The target is a HicB family protein from Actinomycetes. The site bound by the antibody Fv spans a strand and the loop leading into it, part of a neighboring helix, and an acidic turn. All structures and binding effects described here are computed, and none is measured.

Target sequence: MSMNTSVIVNHYSYRVQWSAEDGEYVGTCAELPGLSWLDESPAKTLNGIQKVAGEAVADMEANGGKIPEPYGPLFV

Starting Fv: VH: QVQLVQSGAEVKKPGASVKVSCKASGYTSKFDQIHWVRQAPGQGLEWMGYIMLYNGRTKYNEKFRGKATMTSDTSASTAYMELSSLRSDDTAVYYCARTQVDNLALDYWGQGTTVTVSS VL: DIVMTQSPSTLSASVGDRVTITCKASQDISDYLAWYQQKPGKAPKLLISDADSLESGVPSRFSGSGSGTEFTLTISSLQPDDFATYFCQQYDSLPFTFGQGTKLEIK

Numbering runs sequentially along each chain. Antibody residues are marked heavy or light, and unmarked residues belong to the target. In the starting model, CDR-H1 rests against the helix around V52 and D59, CDR-H2 extends across S36 toward E21 and D22, and CDR-H3 covers the loop from L32 to L35. Each mutant is built on, and compared with, the best design so far, called the baseline.

The variant carrying heavy N55L and heavy R57V is predicted to be strongly affinity-lowering. Within CDR-H2, the leucine gains a contact with W37 and the valine still meets L38, but the arginine's salt bridge to D22 and hydrogen bond to S36 disappear. The added nonpolar contact probably cannot repay that loss.

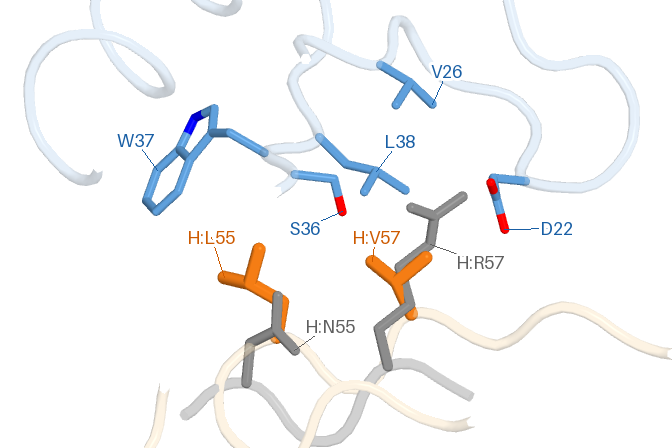
Heavy R57V and heavy N55L are shown with old side chains in gray, new ones in orange, and target residues including D22, S36, W37 and L38 in blue. Dashes in these pictures mark polar contacts in a single prediction; the text counts only contacts that most of the models share.

With heavy M52L and heavy R57N in place, the target is expected to be engaged less well than by the baseline. Leucine lies against L35 as methionine does, whereas the short, neutral asparagine only grazes S36 and L38 and gives up D22, making it the likelier cause.

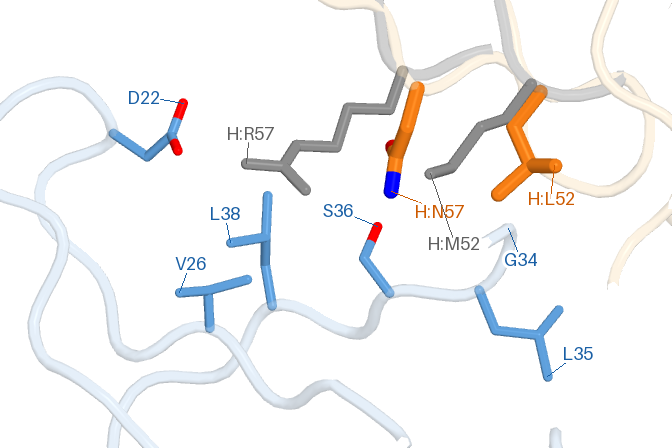
Heavy R57N and heavy M52L appear with target D22, L35, S36 and L38.

If heavy Y54W and heavy R57I are applied, binding is predicted to go down. The tryptophan keeps V52 and reaches W37, but lacks the tyrosine's contact with L35 and hydrogen bond to the S36 backbone. Isoleucine retains only L38. Both swaps remove polar interactions, so either may be responsible.

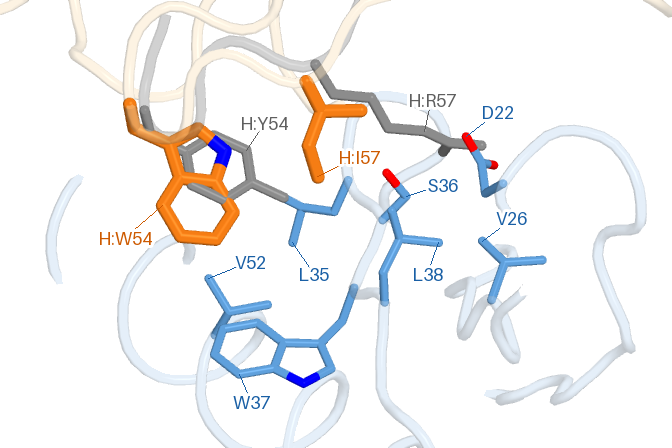
Heavy Y54W and heavy R57I appear with target S36, W37, L38 and V52.

In the modelled complex, the heavy D102E mutant binds about as favorably as the baseline. Either acid at this CDR-H3 position leans on M60, and the extra methylene finds no new partner. The starting design remains the baseline.

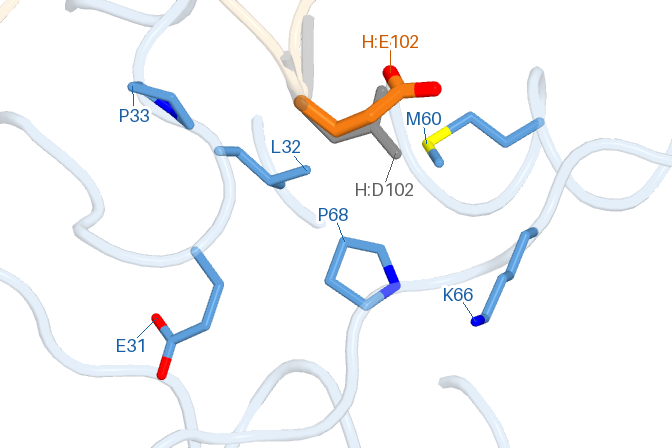
Heavy D102E is drawn beside target M60, K66 and P68.

The pairing of heavy M52E with heavy Q100K is predicted to enhance affinity, and both swaps are carried forward. Glutamate trades the methionine's nonpolar contact with L35 for a hydrogen bond to S36, while heavy N55 bonds to that serine's backbone and heavy R57 settles against it. The CDR-H3 lysine has no stable partner on the target. A closer polar fit around S36 is a plausible explanation, although the swaps are not tested separately.

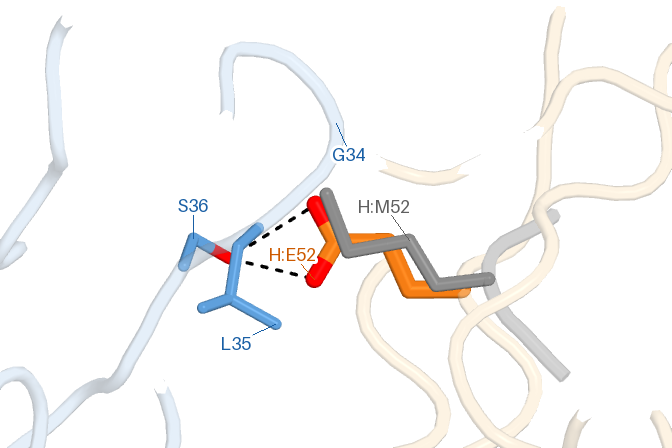
Heavy M52E is shown with target G34, L35 and S36.

With heavy D102Y in place, predicted engagement is weaker than the baseline's. The ring adds P68 to the existing M60 contact, and heavy V101 also reaches M60. Meanwhile, heavy Y54 leaves W37 for L35 and the S36 backbone. These changes, mostly gains, do not explain the decline.

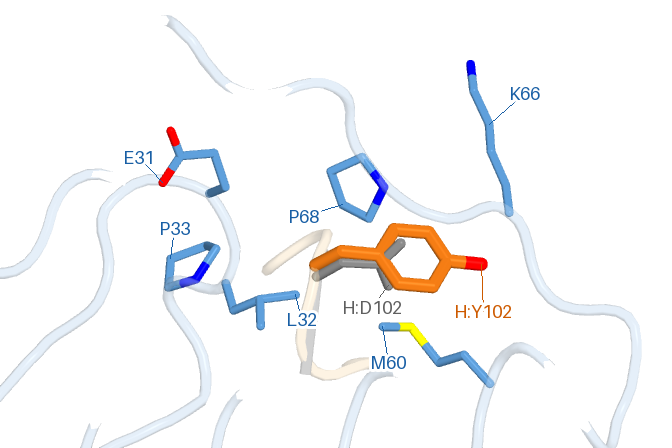
Heavy D102Y is drawn beside target M60 and P68.

Applying heavy E52H is expected to lower binding. Histidine keeps a hydrogen bond to S36, adds one to the G34 backbone and touches L35, while heavy Y54 again moves from W37 to L35 and S36. Since contacts are not lacking, the glutamate's charge or flexibility may be what suits this position.

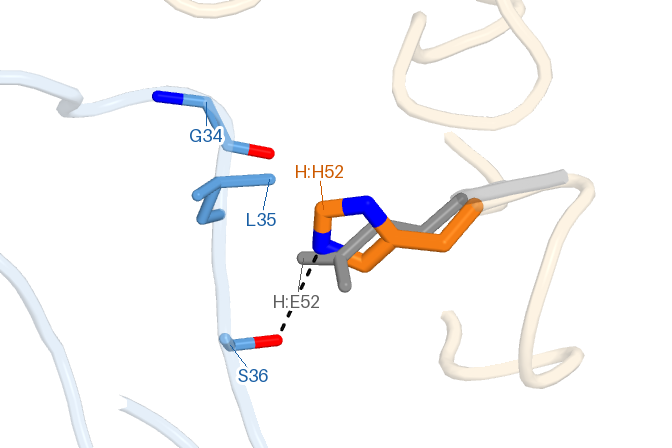
Heavy E52H appears with target G34, L35 and S36.

In the computed complex, the mutant with heavy F31I and heavy T58K binds far less favorably than the baseline. The CDR-H1 phenylalanine spreads across L35, V52, E55, A56 and D59, but isoleucine covers only L35 and V52. Heavy S29 also loses its hydrogen bond to D59, and heavy V101 no longer presses on G34. Heavy position 58 is peripheral before and after, so reduced coverage of the helix is the probable cause.

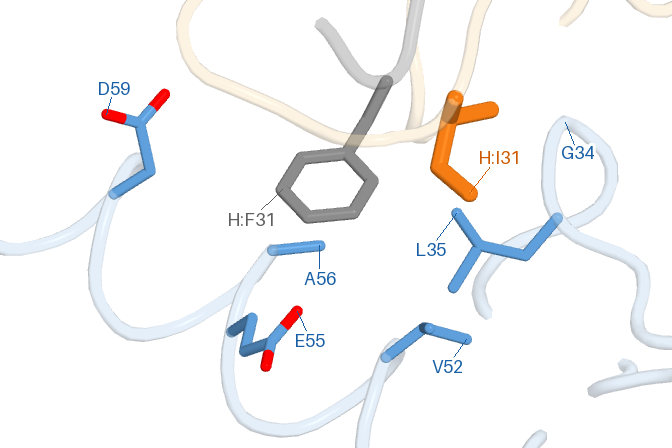
Heavy F31I is shown with target L35, V52, E55, A56 and D59.

The variant combining heavy E52Q and heavy D102L is predicted to lower affinity. Glutamine bonds to the G34 backbone instead of S36, and leucine touches P68 as well as M60. Heavy Y27 and heavy Y54 gain hydrogen bonds, but heavy F31 slips off D59 and heavy E62 approaches the like-charged E21. Each swap removes a carboxylate, and their effects cannot be separated.

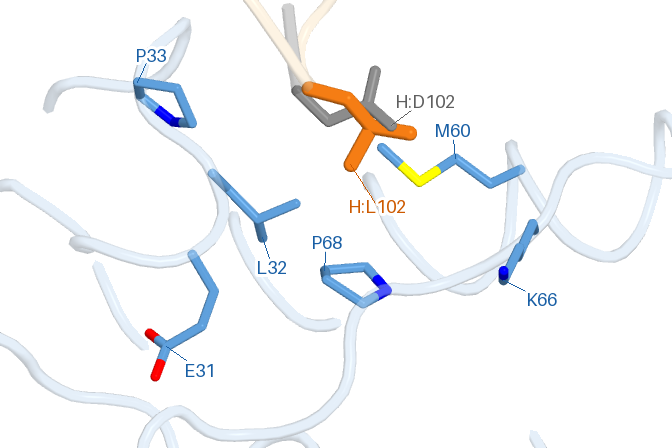
Heavy D102L appears beside target M60 and P68.

With heavy Q33L and light Y32F in place, the target is predicted to be engaged better, and this mutant becomes the baseline. Leucine stays against G34 while giving up the glutamine's hydrogen bond to its backbone. Neither aromatic residue in CDR-L1 holds a steady contact. A nonpolar side chain may be cheaper to bury against glycine, but the contacts alone do not account for the gain or assign it to either swap.

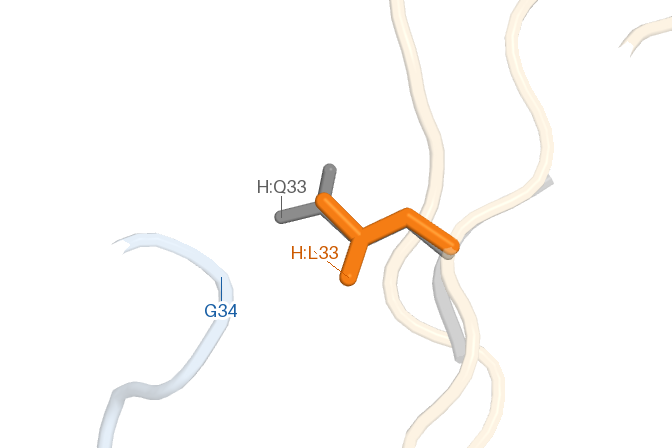
Heavy Q33L is drawn with target G34.

If heavy Y54R is applied, computed binding goes up, and the swap joins the baseline. Arginine preserves the V52 contact and donates a hydrogen bond to the S36 backbone, although heavy N55 loses its own bond there and heavy F31 withdraws from V52. The long side chain can serve both nonpolar and polar partners. Its positive charge may also suit this acidic site, though no salt bridge appears.

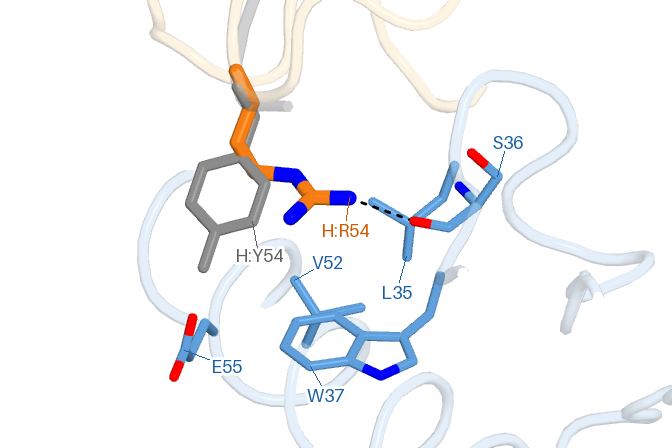
Heavy Y54R is shown with target S36, V52 and E55.

When modelled with the target, the mutant bearing heavy L33K and heavy R57K binds much less favorably than the baseline. Heavy K33 gains a hydrogen bond to the G34 backbone, but heavy K57 keeps none of the arginine's hold on D22, S36 and L38. Heavy E52 also releases S36, and heavy R54 leaves V52. Positive charge alone may be insufficient at heavy position 57, or a charge beside G34 may unsettle the whole arrangement.

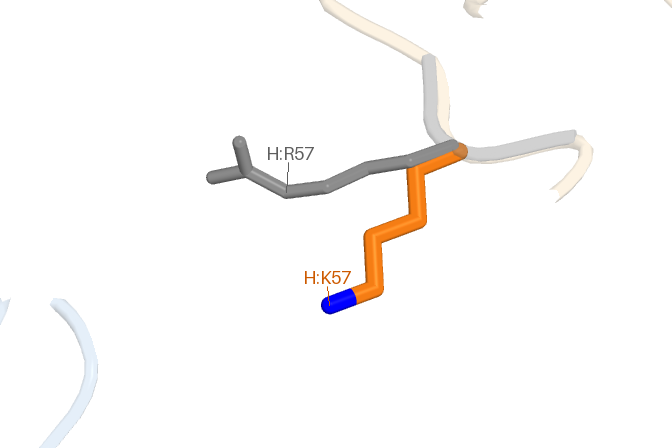
Heavy R57K is shown with the old binder laid onto the new pose, with no target residue close enough to draw.

The combination of heavy N55D and heavy D102E is predicted to reduce affinity sharply. Aspartate loses the asparagine's slight contact with S36, and heavy E52 loses its bond to the S36 backbone, while the new glutamate touches M60 and P68. Because heavy D102E alone is neutral in the starting design, suspicion falls on the added negative charge in CDR-H2.

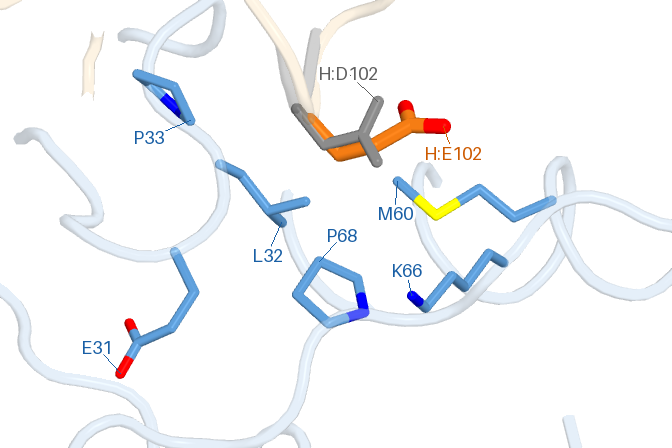
Heavy D102E appears with target P33, M60 and P68.

With heavy K100F and heavy D102Y in place, the model engages the target less well than the baseline does. Both rings lie against M60, and the tyrosine extends to P68. At S36, heavy N55 gains hydrogen bonding as heavy R57 loses it. Extra aromatic contact from CDR-H3 apparently fails to offset that rearrangement or the removal of the charged side chains.

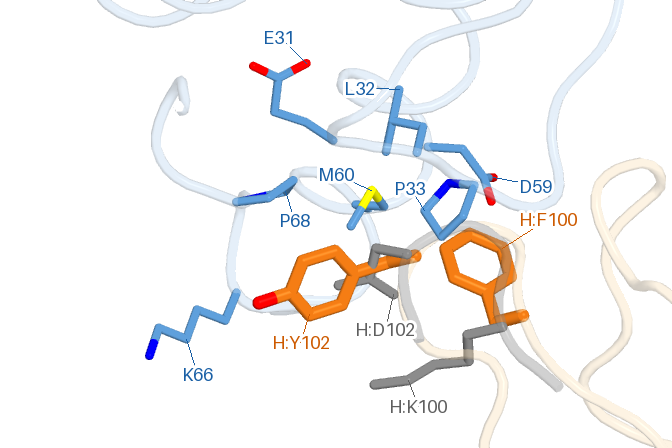
Heavy D102Y and heavy K100F are drawn with target D59, M60 and P68.

If heavy T28I and heavy D102Y are introduced, binding is expected to stay roughly flat, and the baseline is retained. The tyrosine now reaches K66 along with M60 and P68, while heavy position 28 has no lasting contact in either form. The contacts leave it unclear why tyrosine is tolerated here but unfavorable earlier.

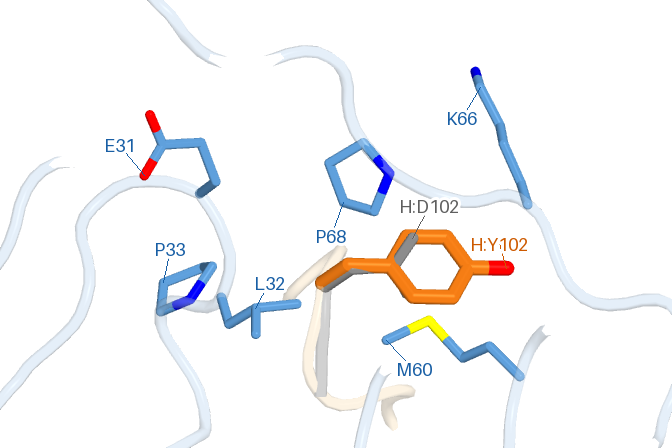
Heavy D102Y is shown beside target M60, K66 and P68.

In the predicted complex, the mutant with heavy F31G and light F32V binds far less favorably than the baseline. Glycine abandons E55, A56 and D59 and merely brushes G34 and L35. Hydrogen bonds from heavy S29 to D59, and from heavy R54 and heavy R57 to S36, also vanish. The light swap removes only a glancing contact with Y71, so the missing heavy-chain ring probably matters more.

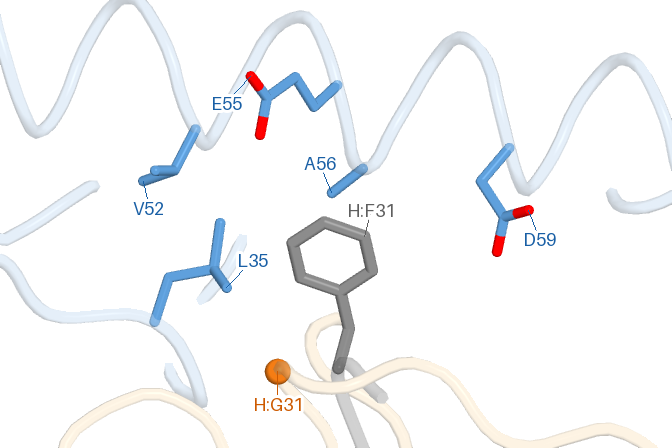
Heavy F31G appears with target L35, E55, A56 and D59.

The variant with heavy R57F and heavy T58R is predicted to roughly preserve affinity, leaving the baseline unchanged. Phenylalanine lies across V26, S36 and L38, while the new arginine finds no regular partner. The D22 salt bridge is lost, as is that between heavy K59 and E21, but heavy E52 gains L35 and heavy N55 bonds to S36. A broad, flat side chain on the strands may therefore compensate for lost charge pairing.

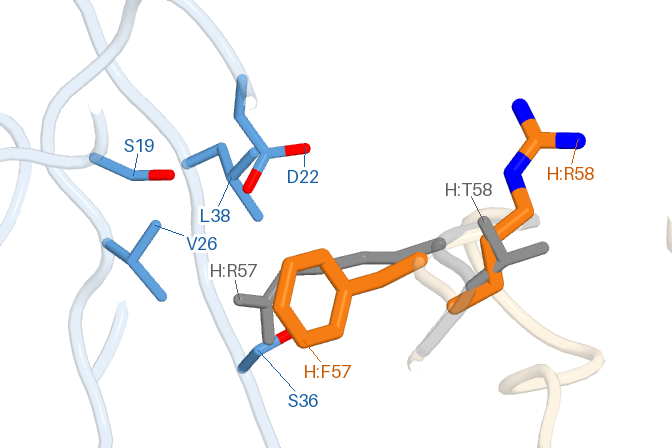
Heavy R57F and heavy T58R are shown with target D22, V26, S36 and L38.

With heavy E52L and heavy L104V in place, predicted engagement is far poorer than the baseline's. The mutant cannot be placed reliably on the target, so its contacts are unknown. Leucine cannot reproduce the glutamate's hydrogen bonds to S36, and the shorter valine might lose the CDR-H3 contact with P33, but both explanations are conjecture.

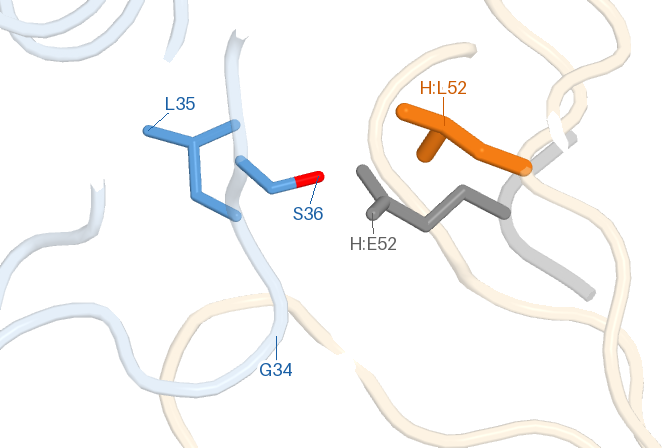
Heavy E52L is drawn with target G34, L35 and S36.

The best design overall carries heavy Q33L, heavy M52E, heavy Y54R, heavy Q100K and light Y32F. It is predicted to bind far better than the starting Fv, and its interface is modelled with confidence.

Final Fv: VH: QVQLVQSGAEVKKPGASVKVSCKASGYTSKFDLIHWVRQAPGQGLEWMGYIELRNGRTKYNEKFRGKATMTSDTSASTAYMELSSLRSDDTAVYYCARTKVDNLALDYWGQGTTVTVSS VL: DIVMTQSPSTLSASVGDRVTITCKASQDISDFLAWYQQKPGKAPKLLISDADSLESGVPSRFSGSGSGTEFTLTISSLQPDDFATYFCQQYDSLPFTFGQGTKLEIK

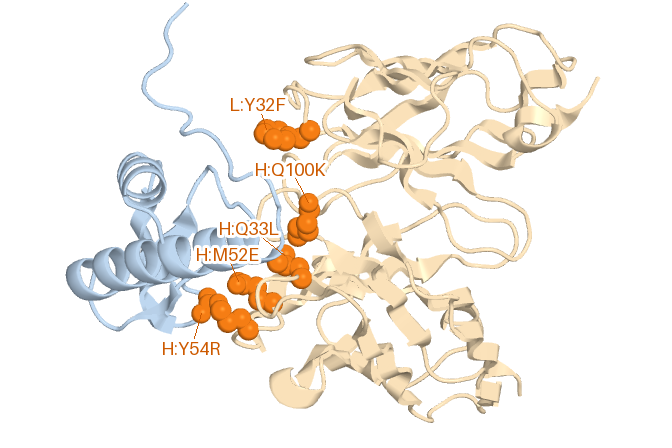
The whole final complex is shown with the target in pale blue, the binder in pale orange, and side chains that differ from the start as orange spheres.

Taken together, the predictions favor a heavy chain that surrounds S36 with hydrogen bonds and covers the surfaces on either side. In CDR-H2, this means glutamate at heavy position 52, arginine at heavy position 54, and a large planar group at heavy position 57. Arginine there also pairs with D22, while phenylalanine appears tolerable, at least alongside heavy T58R. The helix seems to need an aromatic ring at heavy position 31, supported by the bond from heavy S29 to D59. In the best model, heavy L33, heavy V101 and heavy L104 give nonpolar cover to the loop from L32 to L35, heavy V101 pairs its backbone with G34, and heavy K59 and heavy R65 answer the charge of E21.

The predictions disfavor designs that shrink heavy F31, replace heavy E52, put an aliphatic residue, asparagine or lysine at heavy position 57, or add charge at heavy positions 33 or 55, although most of this evidence comes from paired swaps. Aspartate suffices at heavy position 102, where larger residues can touch more of the target without improving predicted binding.